# Side-chain substitutions in a minibinder against an algal histone methyltransferase

A loop aspartate, exposed beside a patch of methionine, leucine and cysteine side chains, marks the site studied here on the histone H3-K79 methyltransferase of Emiliania huxleyi. The binder is a helical minibinder of 85 residues. All structures and outcomes are computed, and none is measured in the laboratory.

Target sequence: MLTLSQRLQSASNLLSSAYVDSYSDRMMVGRRAQLGESMVWRSTLSAEPDNGHLTYGEFDLAFFGALVDRALARPAGRREPETFVDVGSGCGRLVLAASCVWPELARAAGVETCADLHMMAVRAQARASLPRCDFVHGDALQAMREGGPLDDATVVFCYSSAWASEGGALTDFSELVGCCCLPGCRVVVTDKWLECDGSCGEFALIDEVEGPNRETGGSVGYIYEFEMKNKSLAFAIRGAPSGHRAPSGQSMHGNW

Starting binder sequence: MDDLFARFRRALDSIPDDEELFFYLWREFRKMVLAAKLALRGEERRRYIREAARRMREFFEAYRDRVGRYVEEYGVMEVVEELER

Predicted structure:
């Protein structure tokens, strides 16, 4: 039986062969998507954008592995079937990695609004020959539709460090996952937190995992489980989790 | 909107378990409200959501023999009434 570290190394190797585009080229496509402008394709490494937005960065694979491994560790043992969904999947790296690291997943899916990033994911999947991956080009409306990617999700991941928030709270994303997820679904976000006392239900904080961020040096992943709301008080939406919470400053990215 | 409630009426027959039926109804209703918040603006949005909430309340009342236990247990009628205002 391969260890998580060994499986992550295998995933890393697969990813390096699945993408013909360089890291710099993938970053350039992501930056263009954030700016809403058409861009000339370039092979050279791009500098950080000067518009005040955080740059699109690739999530550290070992940290990803630790977060998802924790999200899959359930008190009653294995949940069957498990389905992984990355909201804001970009060029599909984490979806392909999840399918490789946890071959027992019934499905690994991604939802991405940027057409160019979405197409990179589709091409990378074809090169990697991973049949249980599914990529959706769409926004929140496409993600939530009946028969859509979130209908059977049991683990949802969002690399949310650069997403717009209300004082650190992911108000719009919280409502999306609260409306779409079934009880028992686990949601992983980074550096920002779910608004757990929304109109749709409650997210109970399960754990916090520290890890690296290539742009900022450090990051915290927050792992929640969705529960149907009872009128009694929930423990989870009383503020930022302790110790590793984001600074008071917010991303200037727009909301949904 | 009419399409959603037509699906809800079909679900009465196709989902025999009352708890499963309740979760389906509530989840799909919440999705419609969120879609309206994203797609509509101003008074049109408010009127649409208010009407949807009214119909949801009436649906829960009409079929309380199937789902009323869960409507009460999870306190969802308060949410519906807030949206109806």
């Amino acid at each position: 039986m391969l260890t998580l570290s060994q499986r992550l190394q295998s995933a890393s190797n697969l990813l390096s062969s699945a993408y013909v585009d360089s890291y710099s080229d993938r970053m350039m496509v992501g930056r263009r998507a954030q700016l809403g402008e058409s861009m000339v394709w370039r092979s050279t490494l791009s500098a950080e954008p000067d518009n005040g937005h955080l740059t699109y960065g690739e999530f550290d694979l070992a940290f990803f592995g630790a977060l998802v491994d924790r999200a899959l560790a359930r008190p009653a043992g294995r949940r069957e079937p498990e389905t992984f969904v990355d909201v804001g999947s970009g060029c599909g790296r984490l979806v392909l990695a999840a399918s490789c690291v946890w071959p027992e997943l019934a499905r690994a899916a991604g939802v991405e609004t940027c057409a160019d990033l979405h197409m990179m994911a589709v091409r990378a999947q074809a090169r990697a020959s991973l049949p249980r991956c599914d990529f959706v080009h769409g926004d929140a409306l496409q993600a939530m539709r009946e028969g859509g990617p979130l209908d059977d999700a049991t683990v949802v991941f969002c690399y949310s460090s650069a997403w717009a928030s209300e004082g650190g709270a992911l108000t719009d994303f919280s409502e999306l996952v609260g409306c779409c997820c079934l009880p028992g679904c686990r949601v992983v976000v980074t550096d920002k937190w779910l608004e757990c006392d929304g109109s749709c239900g409650e997210f109970a904080l399960i754990d916090e995992v520290e890890g690296p961020n290539r742009e900022t040096g450090g990051s915290v992943g927050y792992i929640y489980e969705f529960e149907m709301k009872n009128k009694s008080l929930a423990f989870a939406i009383r503020g930022a989790p302790s110790g590793h919470r984001a600074p008071s400053g917010q991303s200037m990215h727009g909301n949904w | 909107m009419d399409d959603l409630f037509a699906r809800f009426r079909r679900a009465l027959d196709s989902i025999p378990d009352d708890e499963e039926l309740f979760f389906y109804l509530w989840r799909e209703f919440r999705k419609m409200v969120l879609a309206a918040k994203l797609a509509l603006r101003g008074e049109e949005r408010r009127r649409y959501i208010r009407e949807a909430a009214r119909r949801m309340r009436e649906f829960f009342e009409a079929y309380r023999d199937r789902v009323g236990r869960y409507v009460e247990e999870y306190g969802v009628m308060e949410v519906v009434e807030e949206l109806e205002r």

In the starting model, binder helix 2 lies across the site. Its R27 and K31 form salt bridges with the aspartate, target D151, while its L34 rests on the neighbouring patch. Target residues are always identified as such, and all others belong to the binder. Each design is made from, and compared with, the best design so far, called the reference.

## Helix 2 and the centre of the site

R30→L/L34→K is a probable impairment of predicted binding. In the reference, R30 hydrogen-bonds to the backbone of target G178 and lies against target C179 and C200, while L34 sits among target M144, E175, L176 and C179. The variant cannot be placed reliably. Leucine cannot make the arginine's hydrogen bond, and lysine brings a charge to a largely nonpolar patch, so either substitution could be responsible.

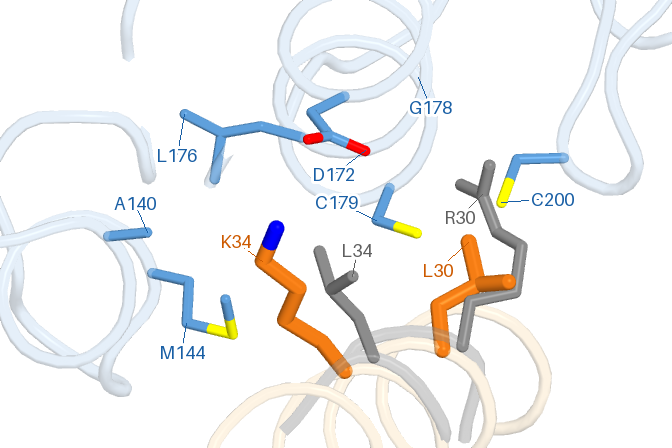
R30→L/L34→K laid onto the reference pose near target M144, L176, G178, C179 and C200, with old side chains gray, new ones orange and target residues blue. The close-ups each come from a single predicted structure, whose polar contacts are dashed; the text counts only contacts that most of the models share.

R27→E seems to hurt predicted binding severely. R27 pairs with the carboxylate of target D151, hydrogen-bonds to that residue's backbone and touches target L182. No dependable pose emerges with glutamate. The likely cause is that the charge reversal turns attraction to the aspartate into repulsion and also removes a hydrogen-bond donor.

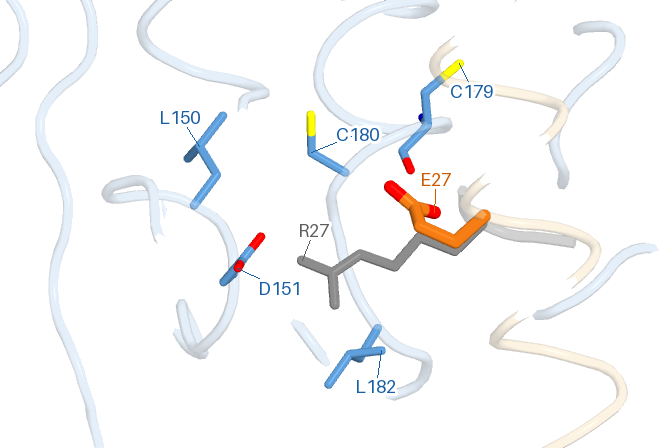
R27→E laid onto the reference pose beside target D151, C180 and L182.

L38→A weakens modelled binding to the target. L38 rests against target L141, and the alanine design has no trustworthy pose in which to examine new contacts. Alanine would probably fall short of the target leucine, but this does not establish that the contact itself is required.

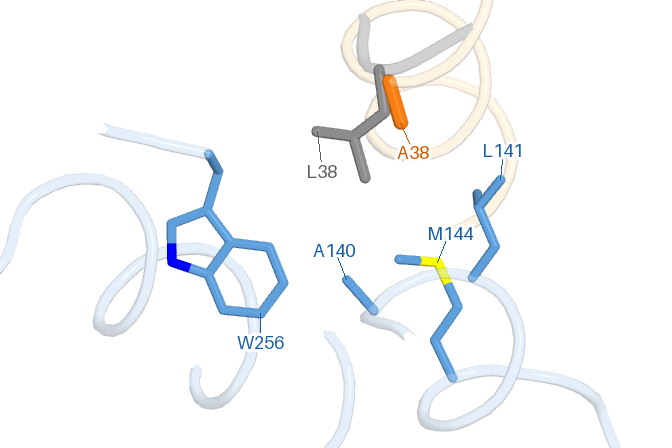
L38→A laid onto the reference pose near target A140, L141 and M144.

R27→I/K31→Y pushes expected binding sharply downward. Besides sharing target D151 with R27, K31 hydrogen-bonds to the backbone of target M144 and lies along target M144 and C180. The variant's placement is uncertain, but neither new side chain is positively charged, so both salt bridges to the aspartate are presumably lost. The starting design remains the reference.

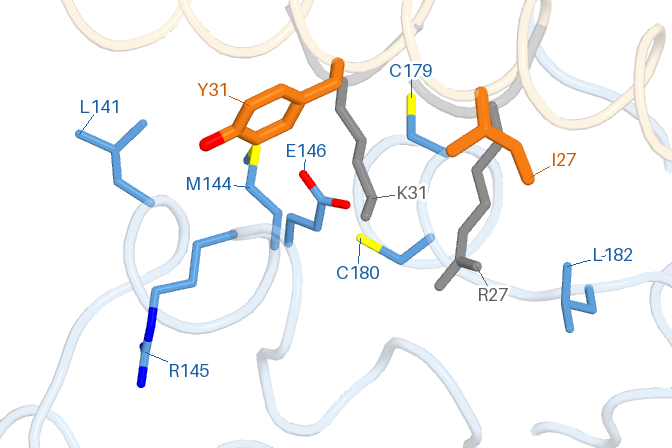
R27→I/K31→Y laid onto the reference pose near target M144, E146, C180 and L182.

F22→V/R30→K is a probable improvement in modelled binding and becomes the reference. Position 22 has no consistent target contact with either residue. K30 keeps the arginine's contacts with target G178, C179 and C200 and adds a hydrogen bond to the backbone of target C200. Elsewhere, F23 takes over from R27 against target L182, and K31 leaves target C180. The shorter lysine may fit better between the two backbone acceptors, although its effect is not separated from that of F22→V.

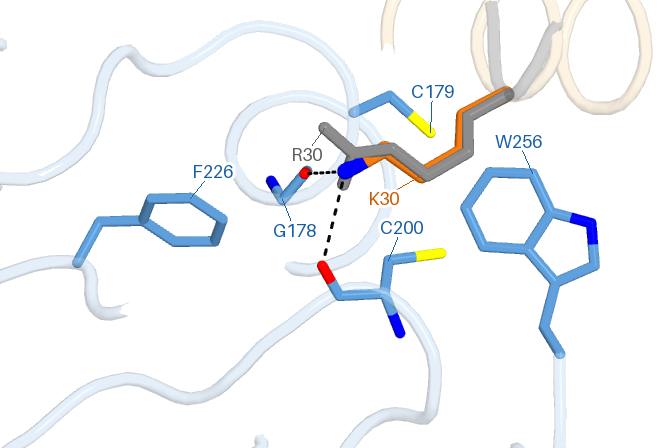
R30→K near target G178, C179 and C200, with the previous binder laid onto the new pose.

L34→I appears to hurt computed binding badly. Leucine fits against target M144, E175, L176 and C179, whereas the isoleucine design yields no reliable pose. The two residues are alike in size and hydrophobicity, which points to shape. Isoleucine branches next to the backbone, so it may fill the patch poorly and is somewhat less suited to a helix.

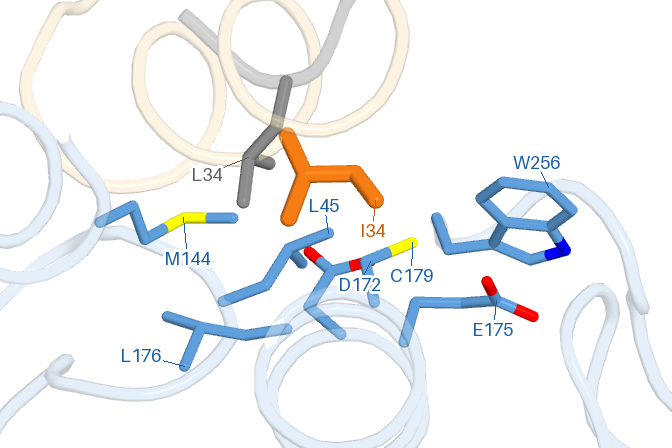
L34→I among target M144, E175, L176 and C179.

## The flanking helices and the rim

E44→D/E61→L leaves predicted binding essentially unchanged and is not carried forward. Both positions lie on helix 3, and neither contacts the target consistently before or after substitution. R27 regains its contact with target L182 without evident benefit.

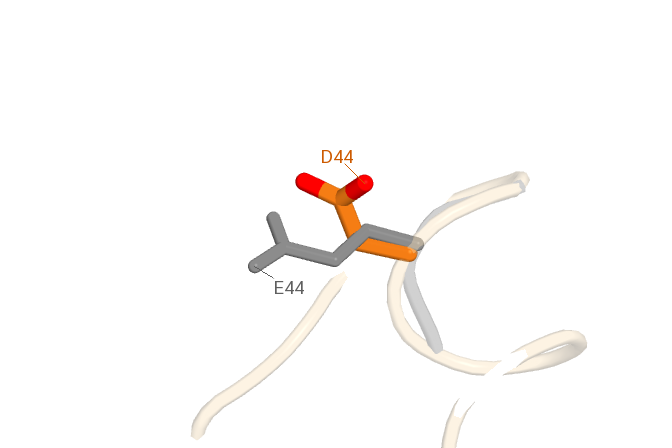
E44→D, with the previous binder laid onto the new pose and no target residue close enough to draw.

R7→N/E19→F moves expected binding downward. R7, on helix 1, forms a salt bridge with target E146, which the shorter, neutral asparagine only grazes. Position 19 has no regular contact as glutamate and meets target L233 as phenylalanine. The lost charge pair is a plausible cost, but the binder also adopts a different pose, and neither substitution is tested alone.

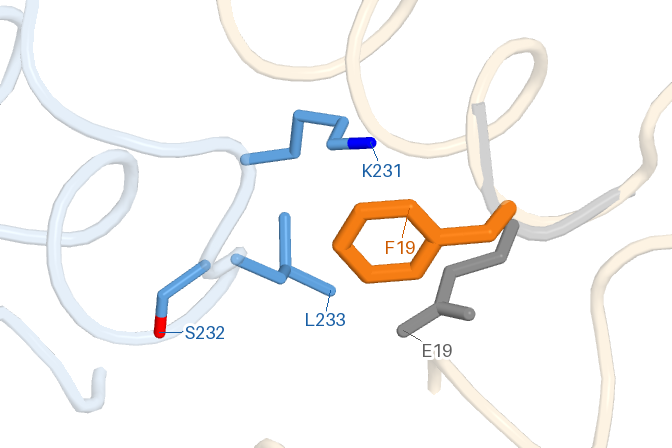
E19→F near target K231, S232 and L233, with the previous binder laid onto the new pose.

E73→H is probably a wash for predicted binding and is not retained. E73, on helix 3, makes a backbone hydrogen bond with target N230, while histidine merely brushes target N230 and K231. The pose shifts, and R27 replaces F23 against target L182. The hydrogen bond at this rim position appears to contribute little.

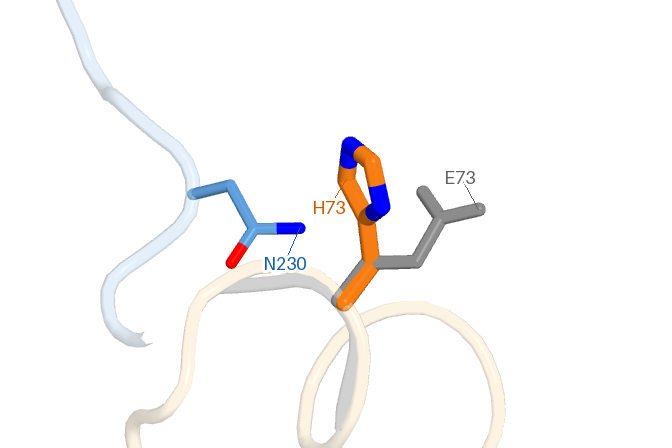
E73→H beside target N230, with the previous binder laid onto the new pose.

## Helix 2 and the surrounding target loops

E28→D/L38→P seems neutral for modelled binding, and the reference stays. E28 lies near two like charges, target E146 and D151, whereas aspartate is close only to the first. Proline gives up the contacts of L38 with target T44 and L141. In the shifted pose, R27 loses its salt bridge and Y24 its hydrogen bond to target E146, while K31 gains a hydrogen bond to the backbone of target R145. Reduced repulsion may offset the losses, but the contacts do not explain why helix-breaking proline is tolerated here when alanine alone is not.

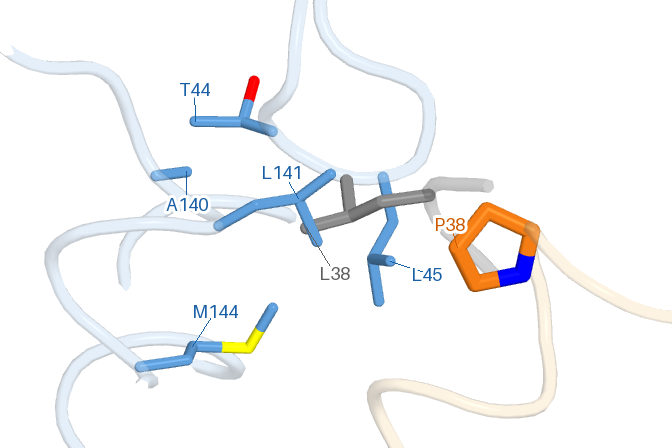
L38→P near target T44, L141 and M144.

K30→Q/A52→L weakens predicted binding to the target. K30 bridges the backbones of target G178 and C200, and A52, on helix 3, has no regular target contact. The variant has no dependable pose. Glutamine can donate hydrogen bonds but lacks the charge and reach of lysine or arginine, a reading consistent with the earlier design carrying leucine at position 30. A bulkier residue at 52 could also disturb the binder's fold.

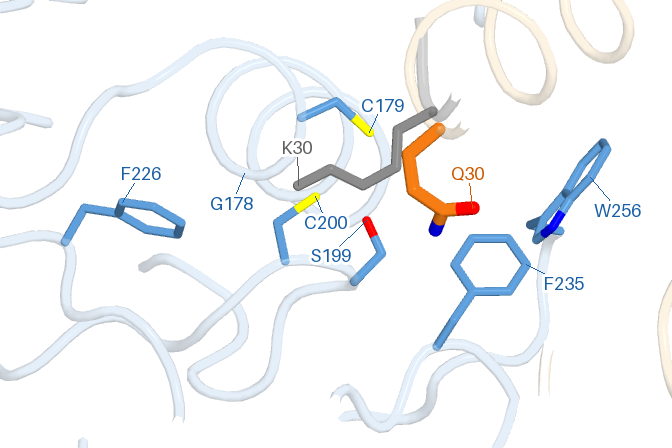
K30→Q near target G178, C179 and C200.

## Helix 2 and the target's C-terminal segment

V33→H pushes computed binding upward and is carried forward. Valine makes no consistent target contact, whereas the larger histidine reaches target I237. As the pose shifts, E19 forms a salt bridge with target K231, F23 moves from target L182 to target F235, and R7 settles against target E146. The gain belongs to this single substitution, though it may arise from broader engagement of the C-terminal segment as much as from the histidine's own contact.

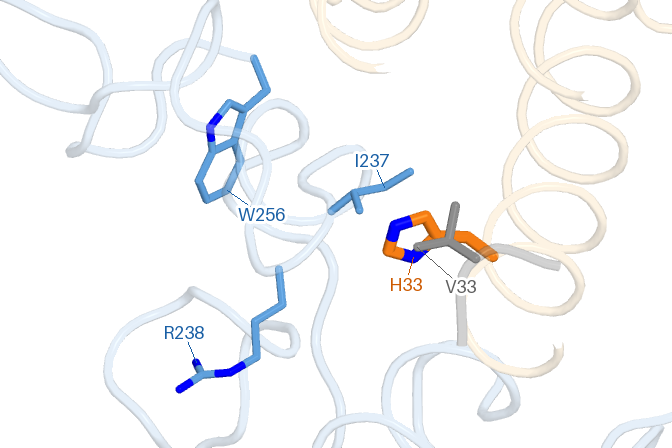
V33→H near target I237, R238 and W256.

W26→M/E82→H is a probable wash in the prediction and is not kept. W26 now lies against target F235 and I237 and hydrogen-bonds to the backbone of the former, while methionine keeps only the nonpolar contact with target F235. On helix 4, H82 adds target A240 to the glutamate's contact with target P241. K37 also gains a salt bridge with target D172, so gains and losses may roughly cancel.

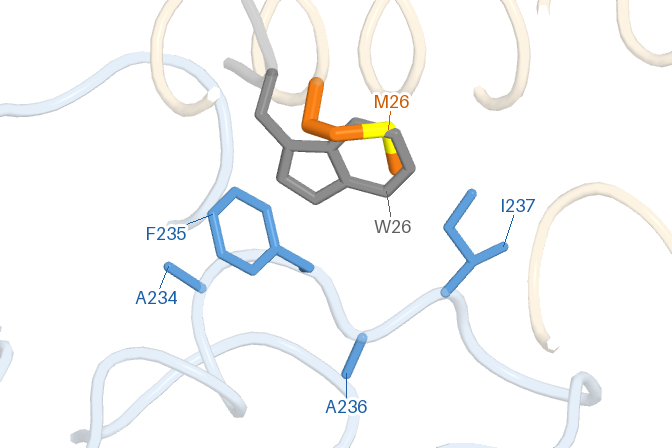
W26→M beside target A234, F235 and I237.

F29→I/L38→M seems to hurt modelled binding greatly. I29 loses the phenylalanine's contact with target I237, while M38 keeps target L141 and adds target A140. The pose shifts, breaking the salt bridge from E19 to target K231, along with the F23 contact and W26 hydrogen bond to target F235. A looser hold on this segment may account for the drop, but neither substitution can be singled out.

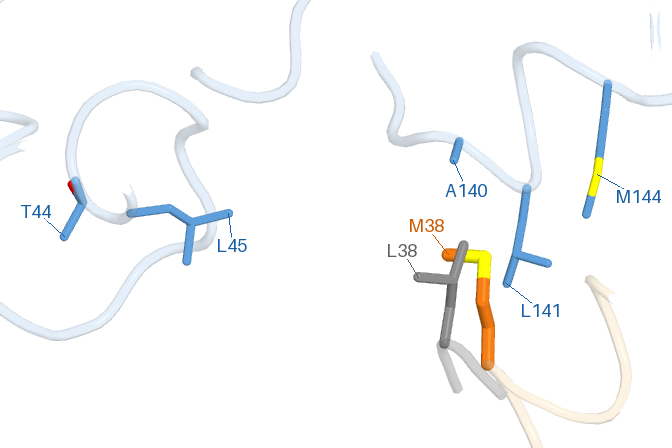
L38→M near target T44, A140 and L141.

L34→F/V79→E weakens expected binding to the target. Phenylalanine stays on target M144, E175 and L176 but trades target C179 for target D172. On helix 4, V79 contacts target I237, whereas glutamate only skims target S199. The pose shifts and the E19 salt bridge is again lost. The ring may be too bulky for the leucine's place, and the new charge at 79 may be a separate cost.

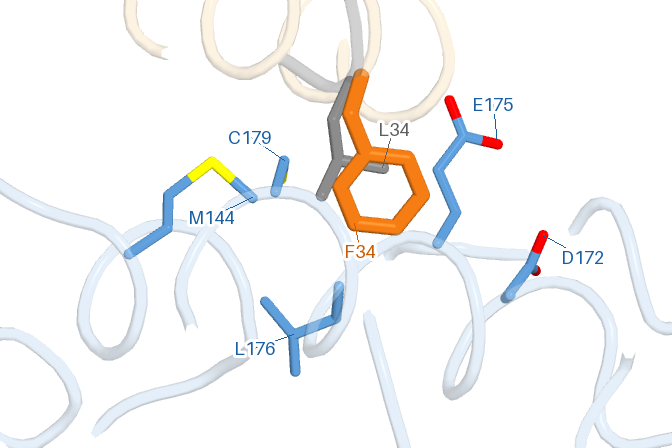
L34→F among target M144, D172, E175, L176 and C179, with the previous binder laid onto the new pose.

F23→L/A39→L moves predicted binding upward and becomes the reference. L23 keeps target P183 and M228 but releases target F235, and L39 makes full contact with target L141, which alanine scarcely reaches. In the shifted pose, W26 leaves target F235 to join Y74 on target M228, R27 lies against target D151, and E19 loses its salt bridge. Better nonpolar packing at both ends of helix 2 is a plausible explanation, with the share of each substitution unresolved.

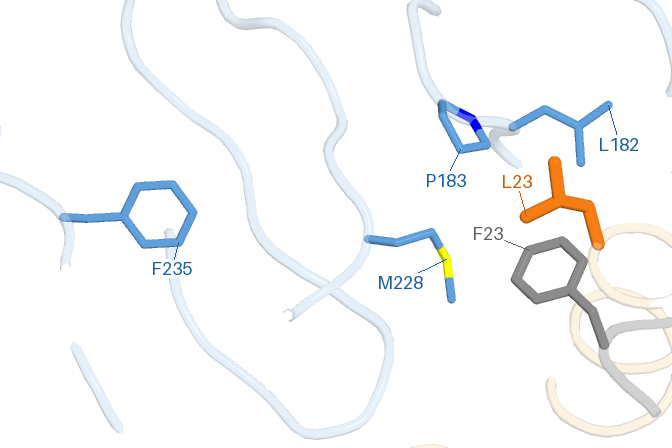
F23→L near target L182, P183, M228 and F235.

## The interface as a whole

The best design carries F22→V/F23→L/R30→K/V33→H/A39→L. It ranks far above the start in predicted binding, and its interface is modelled with confidence.

Best binder sequence: MDDLFARFRRALDSIPDDEELVLYLWREFKKMHLAAKLLLRGEERRRYIREAARRMREFFEAYRDRVGRYVEEYGVMEVVEELER

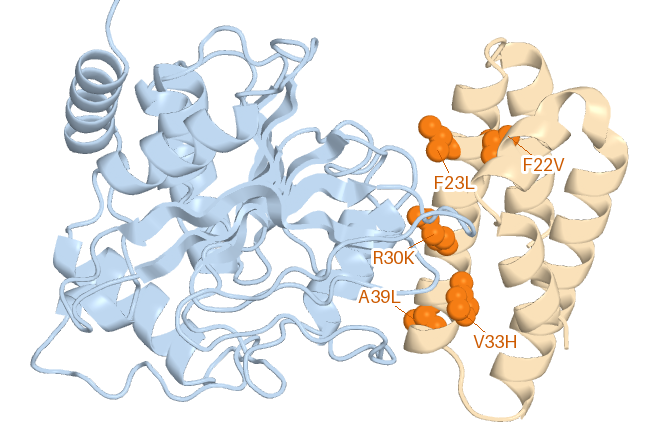
The whole final complex, with the target pale blue, the binder pale orange and side chains that differ from the start shown as orange spheres.

The predictions favor a helix that presents positive side chains to the centre of this site: R27 and K31 at target D151 and the backbone of target M144, and K30 at the backbones of target G178 and C200. R7 and K37 add salt bridges with target E146 and E175. Among nonpolar contacts, they favor leucine at 34 over the alternatives tried, with L38 and L39 on target L141, and L23, W26 and Y74 around target M228. Histidine is preferred to valine at 33, although its contact with target I237 does not persist in the best design.

The predictions disfavor an acid at 27, isoleucine at 34 and alanine at 38. Paired substitutions also caution, less directly, against neutral residues at 7, 27, 30 or 31, a charged or aromatic residue at 34, and the combination F29→I/L38→M. Positions 44, 61 and 73 tolerate the substitutions tried and appear to be safer places to vary.